# Designing a minibinder against Listeria nucleoside triphosphate pyrophosphohydrolase

The target is nucleoside triphosphate pyrophosphohydrolase from Listeria.

Target sequence: MDYIKWIRSKVGHDKIILNYAAGIIRNDQGQILMQQRGDSHLWGIIGGAMELSENPEDTLRREILEETGLRNIIIEKFQGVYITPELRYPNGDLAQCIDLVYQVYTTEQVDLNFKNEETLALKWIDEPNIPPLFNQNQMVILTDYFQHKKRKS

Starting binder: MTEEERRRARRNELGREFMDELERIMEAMERYKAEGGDDPAEMEAFYAAMEAAGLRFNALMLEVQ

The two are predicted to dock like this:
Amino acid sequence: MDYIKWIRSKVGHDKIILNYAAGIIRNDQGQILMQQRGDSHLWGIIGGAMELSENPEDTLRREILEETGLRNIIIEKFQGVYITPELRYPNGDLAQCIDLVYQVYTTEQVDLNFKNEETLALKWIDEPNIPPLFNQNQMVILTDYFQHKKRKS
Amino acid sequence: MTEEERRRARRNELGREFMDELERIMEAMERYKAEGGDDPAEMEAFYAAMEAAGLRFNALMLEVQ
Repeated sequence: MDYIKWIRSKVGHDKIILNYAAGIIRNDQGQILMQQRGDSHLWGIIGGAMELSENPEDTLRREILEETGLRNIIIEKFQGVYITPELRYPNGDLAQCIDLVYQVYTTEQVDLNFKNEETLALKWIDEPNIPPLFNQNQMVILTDYFQHKKRKS
Repeated sequence: MTEEERRRARRNELGREFMDELERIMEAMERYKAEGGDDPAEMEAFYAAMEAAGLRFNALMLEVQ
């Protein structure tokens, strides 16, 4: 069931808390997989809203499969919680967004031509080539990720 | 205020400004479509404005680090 559509039918535009799970998916070359979004043409990491009765890792696996086709993934680490205190959508919807962010690894090949209404493109991104991001937390998430990787190297 | 708290406050301010700008562009785009607009050049201009805003935001956030 599409939880966001369902809850909006009950509460309209009222401000609510929405929970998302998202993944920084790396390959063996240290690149991360990013999605160009259909609504703004801006970029972000793979993820989506939690459905009722899902744990965050369930959400993450489901969204990764739906958006990239990747089934064989390893969730390596929980990176942290990133909060957008208020987000206003063009239709007037208000939300506080809570993003649960995981570090993910895959050896599977990704079909970079995978597309749907929500996804215009998929691309492996190196740190110097971060594309224009779709919201305020994406850069903080990526900065945290790349700073942590430098300490380990 | 600690240096980390000051840096976080600056990042939040930049984020709010960025999201406000995106909201304005997206509202204008949705209004154009709702009024029957379908000119590819106009749609391209909306997306280019959002891309420009995103590139500016990326650059500013990297400076705050």

Every structure and outcome described here is a computed prediction, and none has been measured.

## Around the target's Ser40 loop and Arg88

Q: What does M50K, in the binder's second helix, do to the starting design?

A: Predicted binding is reduced. Binder Met50 rests against target Ser40, whereas lysine only grazes target Asp39, Ser40 and Leu42. Losing that packing may be the cost, although contacts also come and go elsewhere. The starting design remains the current lead.

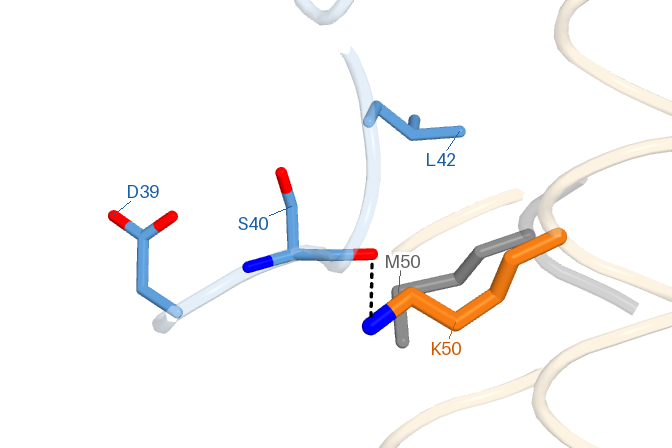
M50K is shown with the old side chain in gray, the new one in orange, and target Asp39, Ser40 and Leu42 in blue. These views use one predicted model apiece and draw its polar contacts as dashes; a bond that most other predictions lack is treated as absent in the text.

Q: How do E23N and M26I in the first helix fare together with L62E in the second?

A: They reduce predicted binding, and the binder's placement becomes uncertain. In the current lead, Glu23 forms a salt bridge with target Arg88, Met26 lies against target Asp39 and Pro90, and Leu62 brushes target Met139. The mutations remove a charge, shorten a hydrophobic reach and put an acid near a methionine, so any could be responsible.

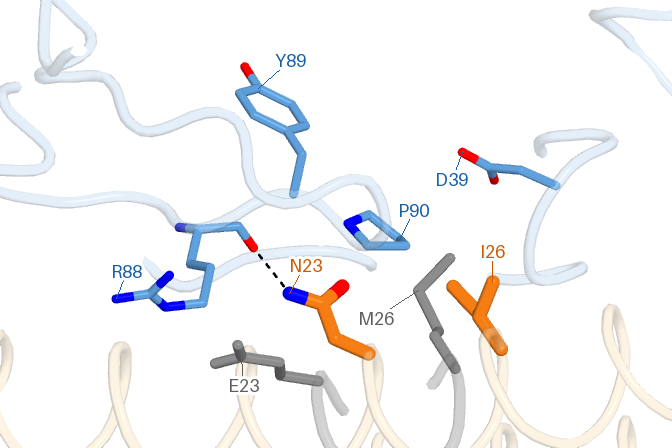
E23N and M26I are shown with target Asp39, Arg88, Tyr89 and Pro90.

Q: What happens with Y47H in the second helix?

A: Predicted binding is greatly reduced, and no reliable complex emerges. Binder Tyr47 sits against target Ser40 and His41. The smaller, more polar histidine ring probably covers this patch less well.

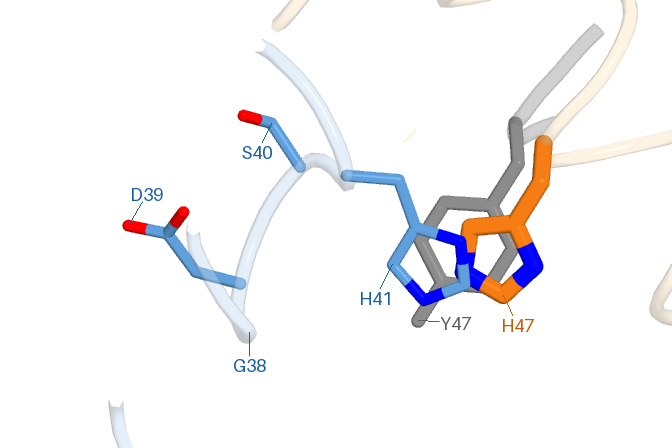
Y47H appears beside target Gly38, Asp39, Ser40 and His41.

Q: What comes of combining E23I, M50K and G54A?

A: Predicted binding is improved. Binder Ile23 gives up the salt bridge to target Arg88 but still packs against it. In the second helix, Gly54 scarcely reaches target Pro132, while alanine's methyl group meets both that proline and target Leu42. Binder Lys50 again makes only glancing contact.

Since M50K alone reduces predicted binding, the gain probably involves one or both of the other mutations. Alanine may fill a small gap and steady the helix, but its effect is not isolated. This design becomes the current lead, carrying all three mutations forward.

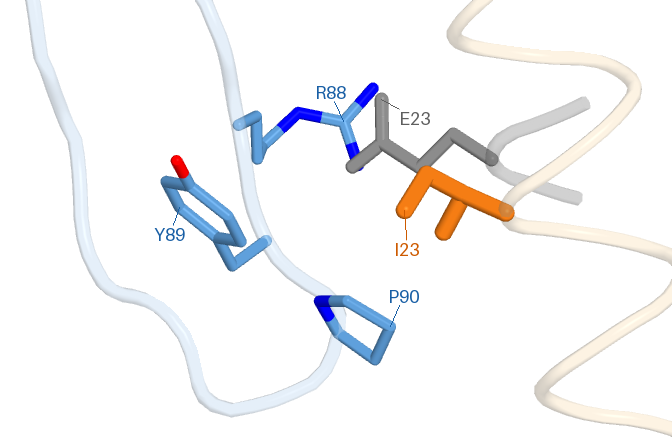
E23I is drawn with target Arg88, Tyr89 and Pro90.

## The target's Pro132–Met139 stretch and the wider interface

Q: How does the current lead respond to K50F, E51Y and L62W, all in the second helix?

A: Predicted binding is sharply reduced, with no trustworthy placement. Before the change, binder Lys50 skims the target's Ser40 loop, Glu51 contacts target Pro132, and Leu62 packs against target Met139. Three bulky rings may crowd this face, though none can be singled out.

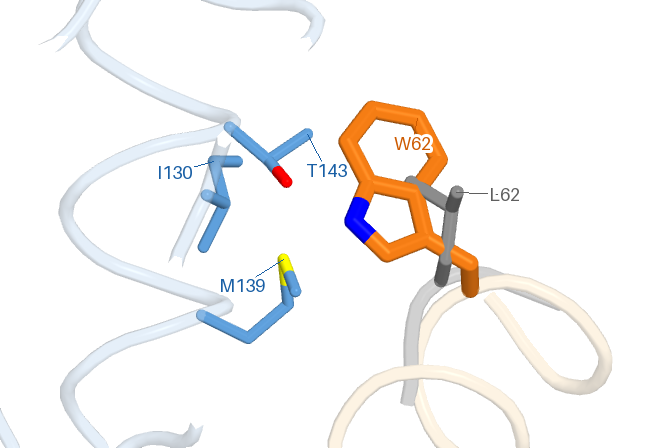
L62W is laid onto the current lead's pose near target Ile130, Met139 and Thr143.

Q: What is the effect of D20W in the first helix?

A: It greatly reduces predicted binding. Binder Asp20 forms a salt bridge with target Arg88, while tryptophan can only lie against that arginine. The charge pair may matter especially now that binder Glu23 is gone. Binder Asn58 also loses its hydrogen bond to the backbone of target Leu133.

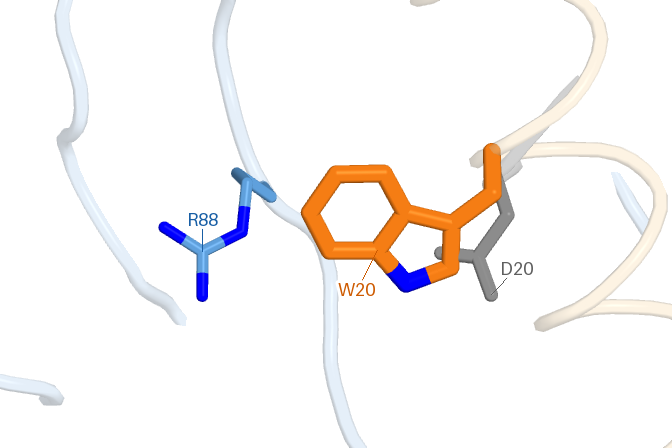
D20W is shown next to target Arg88.

Q: How does a design with G15S, E51Y and N58V compare?

A: Its predicted binding is much reduced, and its docking is uncertain. In the current lead, Gly15 of the first helix lightly touches target Gln136, and Glu51 meets target Pro132. Binder Asn58 hydrogen-bonds to the backbone of target Pro131 and Leu133, and packs against target Leu133 and Met139. Valine's side chain cannot form those bonds, a plausible cause, although the other mutations may contribute.

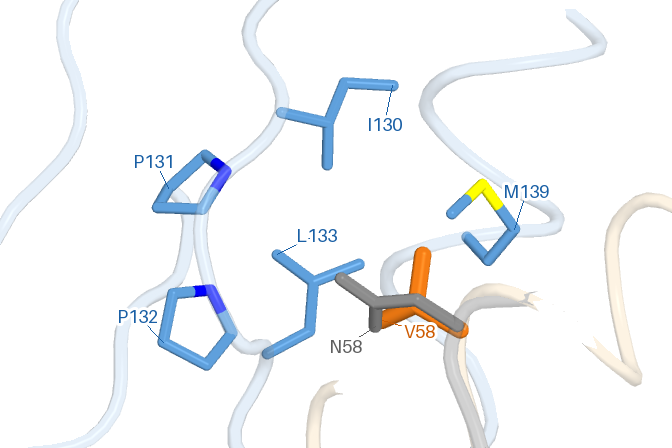
N58V is overlaid on the current lead's pose with target Pro131, Pro132, Leu133 and Met139.

Q: What does L62A do near the end of the second helix?

A: The result is a large reduction in predicted binding. Binder Leu62 presses against target Met139, which alanine hardly reaches. This suggests that the site needs a longer hydrophobic side chain.

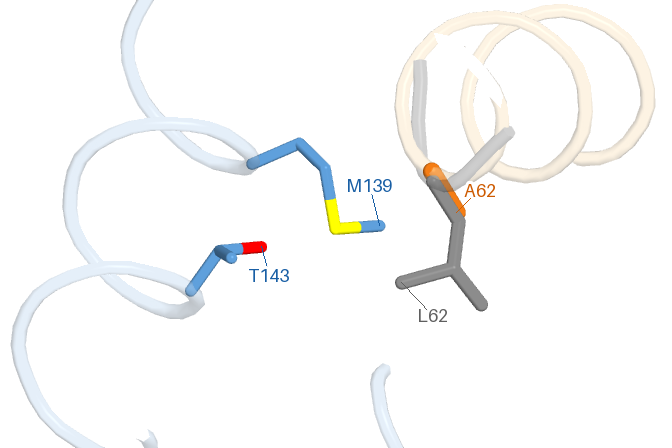
L62A appears with target Met139 and Thr143.

Q: What follows from Y47P?

A: Predicted binding is strongly reduced. Binder Tyr47 leans on target His41, whereas proline makes no lasting contact and may distort the helix. Binder Lys50 gains a hydrogen bond to the backbone of target Ser40, but binder Asn58 loses its bond to target Leu133. As with Y47H, the inference is that the tyrosine ring matters.

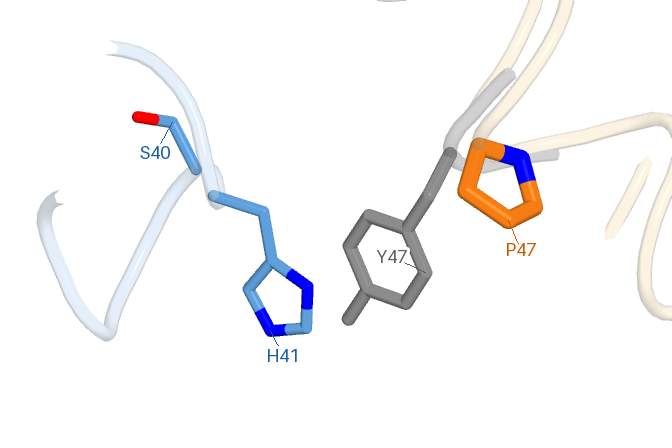
Y47P is drawn beside target Ser40 and His41.

Q: How does L55I, in the second helix, affect the current lead?

A: Predicted binding is greatly reduced. Leucine and isoleucine both pack against target Pro132, so that contact does not explain the result. Binder Asn58 loses its hydrogen bond to the backbone of target Leu133, perhaps because isoleucine's branching close to the backbone shifts how the helix sits.

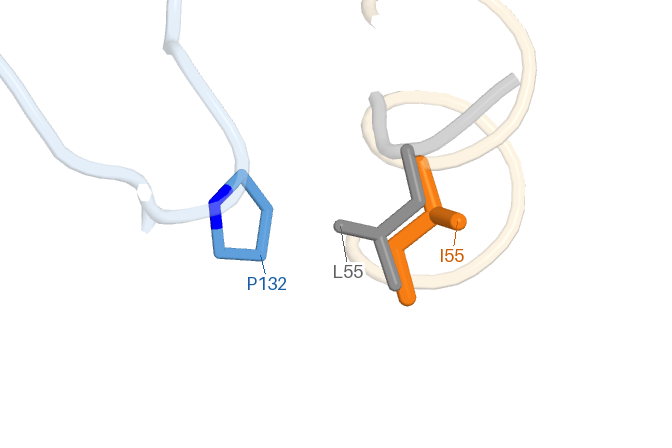
L55I is shown with target Pro132.

Q: What about R11F, I23V and L55H together?

A: Predicted binding is heavily reduced, leaving no dependable model of the complex. In the current lead, Arg11 of the first helix grazes target Gln136 and Val140, Ile23 rests on target Arg88, and Leu55 on target Pro132. A shorter valine or a more polar histidine could weaken that packing, but the three effects cannot be separated.

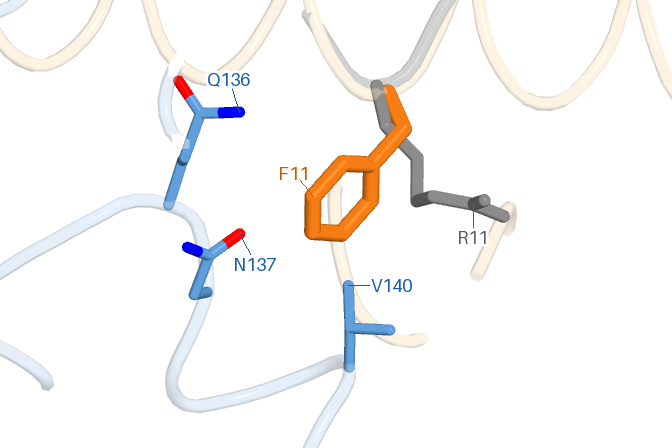
R11F is laid onto the current lead's pose beside target Gln136, Asn137 and Val140.

Q: What happens with D20E, I23D and Q65N?

A: This design shows greatly reduced predicted binding and cannot be placed with confidence. Binder Asp20 pairs with target Arg88, and glutamate keeps the charge but alters its reach. Aspartate removes the hydrophobic surface that binder Ile23 offers the same arginine. At the binder's tail, asparagine is shorter than Gln65, which touches target Thr143. Which change matters most is unclear.

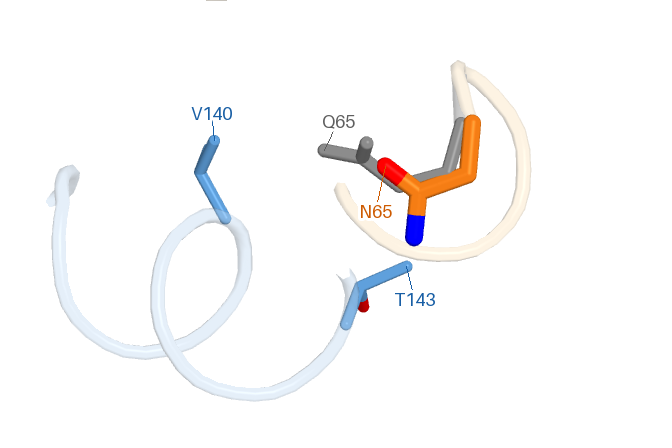
Q65N is overlaid on the current lead's pose near target Val140 and Thr143.

Q: How do M19R, K50V and L55I fare as a set?

A: Predicted binding is about unchanged, but the binder adopts a different pose. In the first helix, Met19 packs against target Leu87 and Arg88, whereas Arg19 hydrogen-bonds to target Asn55. Binder position 50 leaves the target's Ser40 loop for target Ile17, Gln96 and Ile98, and binder position 55 leaves target Pro132 to graze target Ile83. The design therefore says little about these mutations at the original site, and the current lead stays.

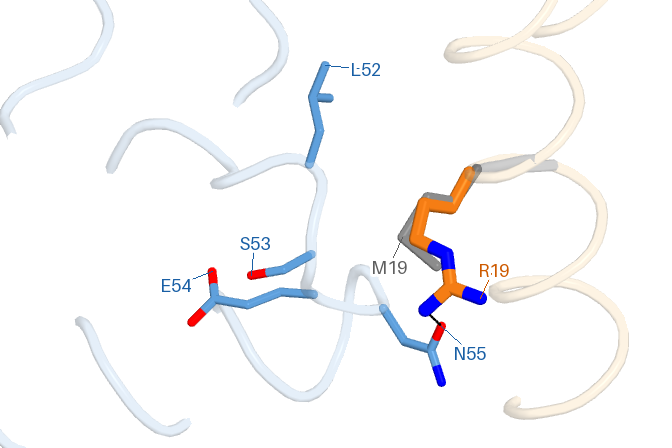
M19R is shown with the old binder laid onto the new pose, near target Leu52, Ser53, Glu54 and Asn55.

Q: What does N58T do on its own?

A: It sharply reduces predicted binding, and no convincing pose is found. Threonine is polar, but it is shorter and lacks the amide with which binder Asn58 reaches the backbone of target Pro131 and Leu133. A need for that amide would also fit the design containing N58V.

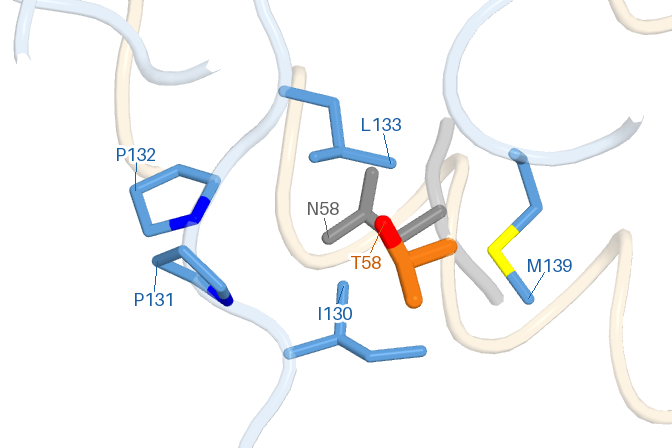
N58T appears among target Ile130, Pro131, Pro132, Leu133 and Met139.

## The target helix around Asp144

Q: What is the effect of Q65Y at the binder's C-terminus?

A: The mutation improves predicted binding. Binder Gln65 contacts target Thr143. Tyrosine keeps that contact, extends to target Gln147 and hydrogen-bonds to target Asp144. A broad ring tipped with a hydroxyl appears to suit this polar helix surface. Q65Y joins the current lead.

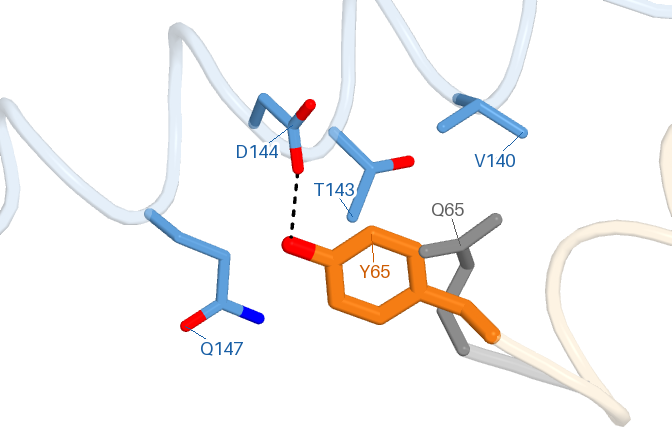
Q65Y is drawn with target Val140, Thr143, Asp144 and Gln147.

## The target's Phe134 loop and Leu87 strand

Q: What comes of F18P in the first helix?

A: Predicted binding is greatly reduced, and the binder has no well-defined position. Binder Phe18 lies against target Phe134 and Asn135. Proline removes the aromatic surface and tends to break helices, and either could account for the loss.

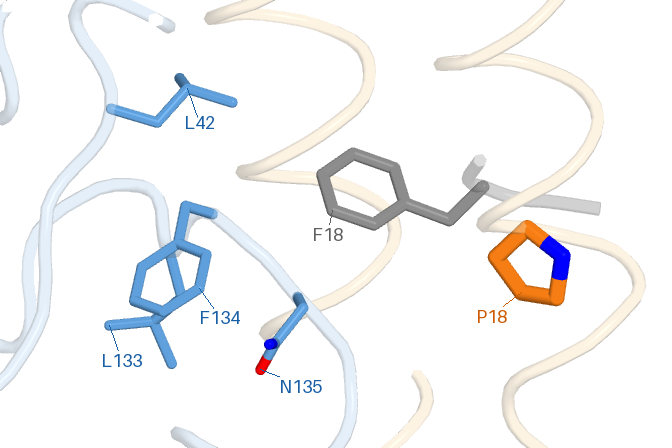
F18P is shown near target Leu42, Leu133, Phe134 and Asn135.

Q: How does the neighbouring mutation M19Q fare?

A: Predicted binding is improved. Binder Met19 packs against target Leu87 and Arg88. Glutamine, similar in length, keeps the leucine contact and hydrogen-bonds to the backbone of target Glu86 and Arg88. Its amide probably satisfies exposed backbone groups better than methionine can.

Binder Arg16 also gains a hydrogen bond from its backbone to target Arg88, and binder Tyr65 adds packing against target Val140 and Asp144. M19Q is carried forward.

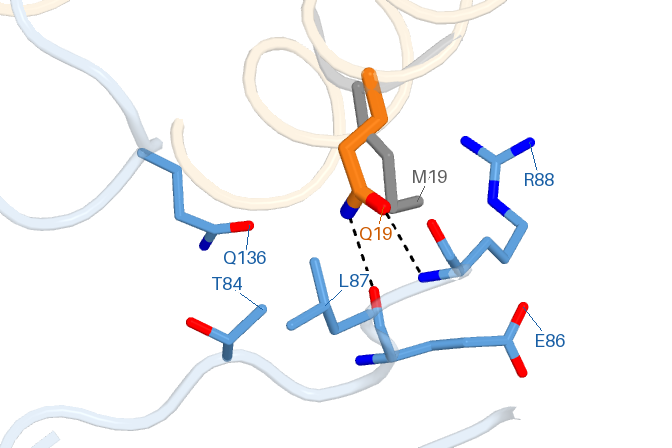
M19Q appears with target Thr84, Glu86, Leu87, Arg88 and Gln136.

Q: What does L55Y do?

A: It leaves predicted binding essentially unchanged. Like binder Leu55, tyrosine rests on target Pro132. It also reaches target Pro131, while binder Tyr65 loses its packing against target Asp144. These changes may offset each other, and the current lead keeps leucine.

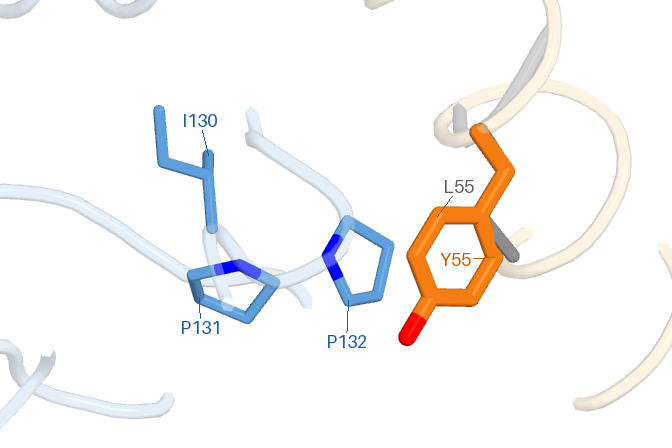
L55Y is drawn beside target Ile130, Pro131 and Pro132.

## The whole interface

The best design carries M19Q, E23I, M50K, G54A and Q65Y, and its predicted binding is greatly improved over the start.

Final binder: MTEEERRRARRNELGREFQDELIRIMEAMERYKAEGGDDPAEMEAFYAAKEAAALRFNALMLEVY

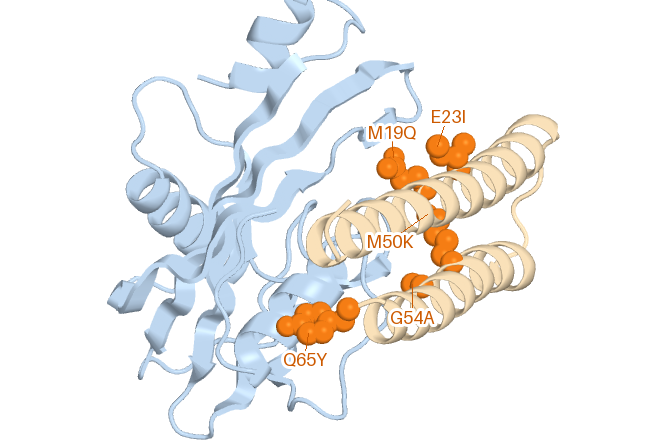
The final complex shows the target in pale blue and the binder in pale orange, with side chains that differ from the start as orange spheres.

On the binder's first helix, the predictions favor an aromatic Phe18 against target Phe134, an amide at position 19 for the backbone around target Leu87, and Asp20 to pair with target Arg88. Binder Ile23 also suits that arginine, though its support comes only from a combined design.

On the second helix, they favor Tyr47 against target His41, leucine or tyrosine at position 55 over target Pro132, and Asn58 bonding to the nearby target backbone. Binder Ala54 fits beside target Leu42, again as part of a combination, while Lys50 shows no benefit of its own. Leucine is preferred to alanine at binder position 62, although its contact with target Met139 is not prominent in the final complex. At the tail, the predictions favor a tyrosine that reaches target Asp144.

They argue against proline at binder positions 18 and 47, histidine at 47, tryptophan at 20, isoleucine at 55 in this pose, loss of the amide at 58, and adding bulky rings at 50, 51 and 62 together.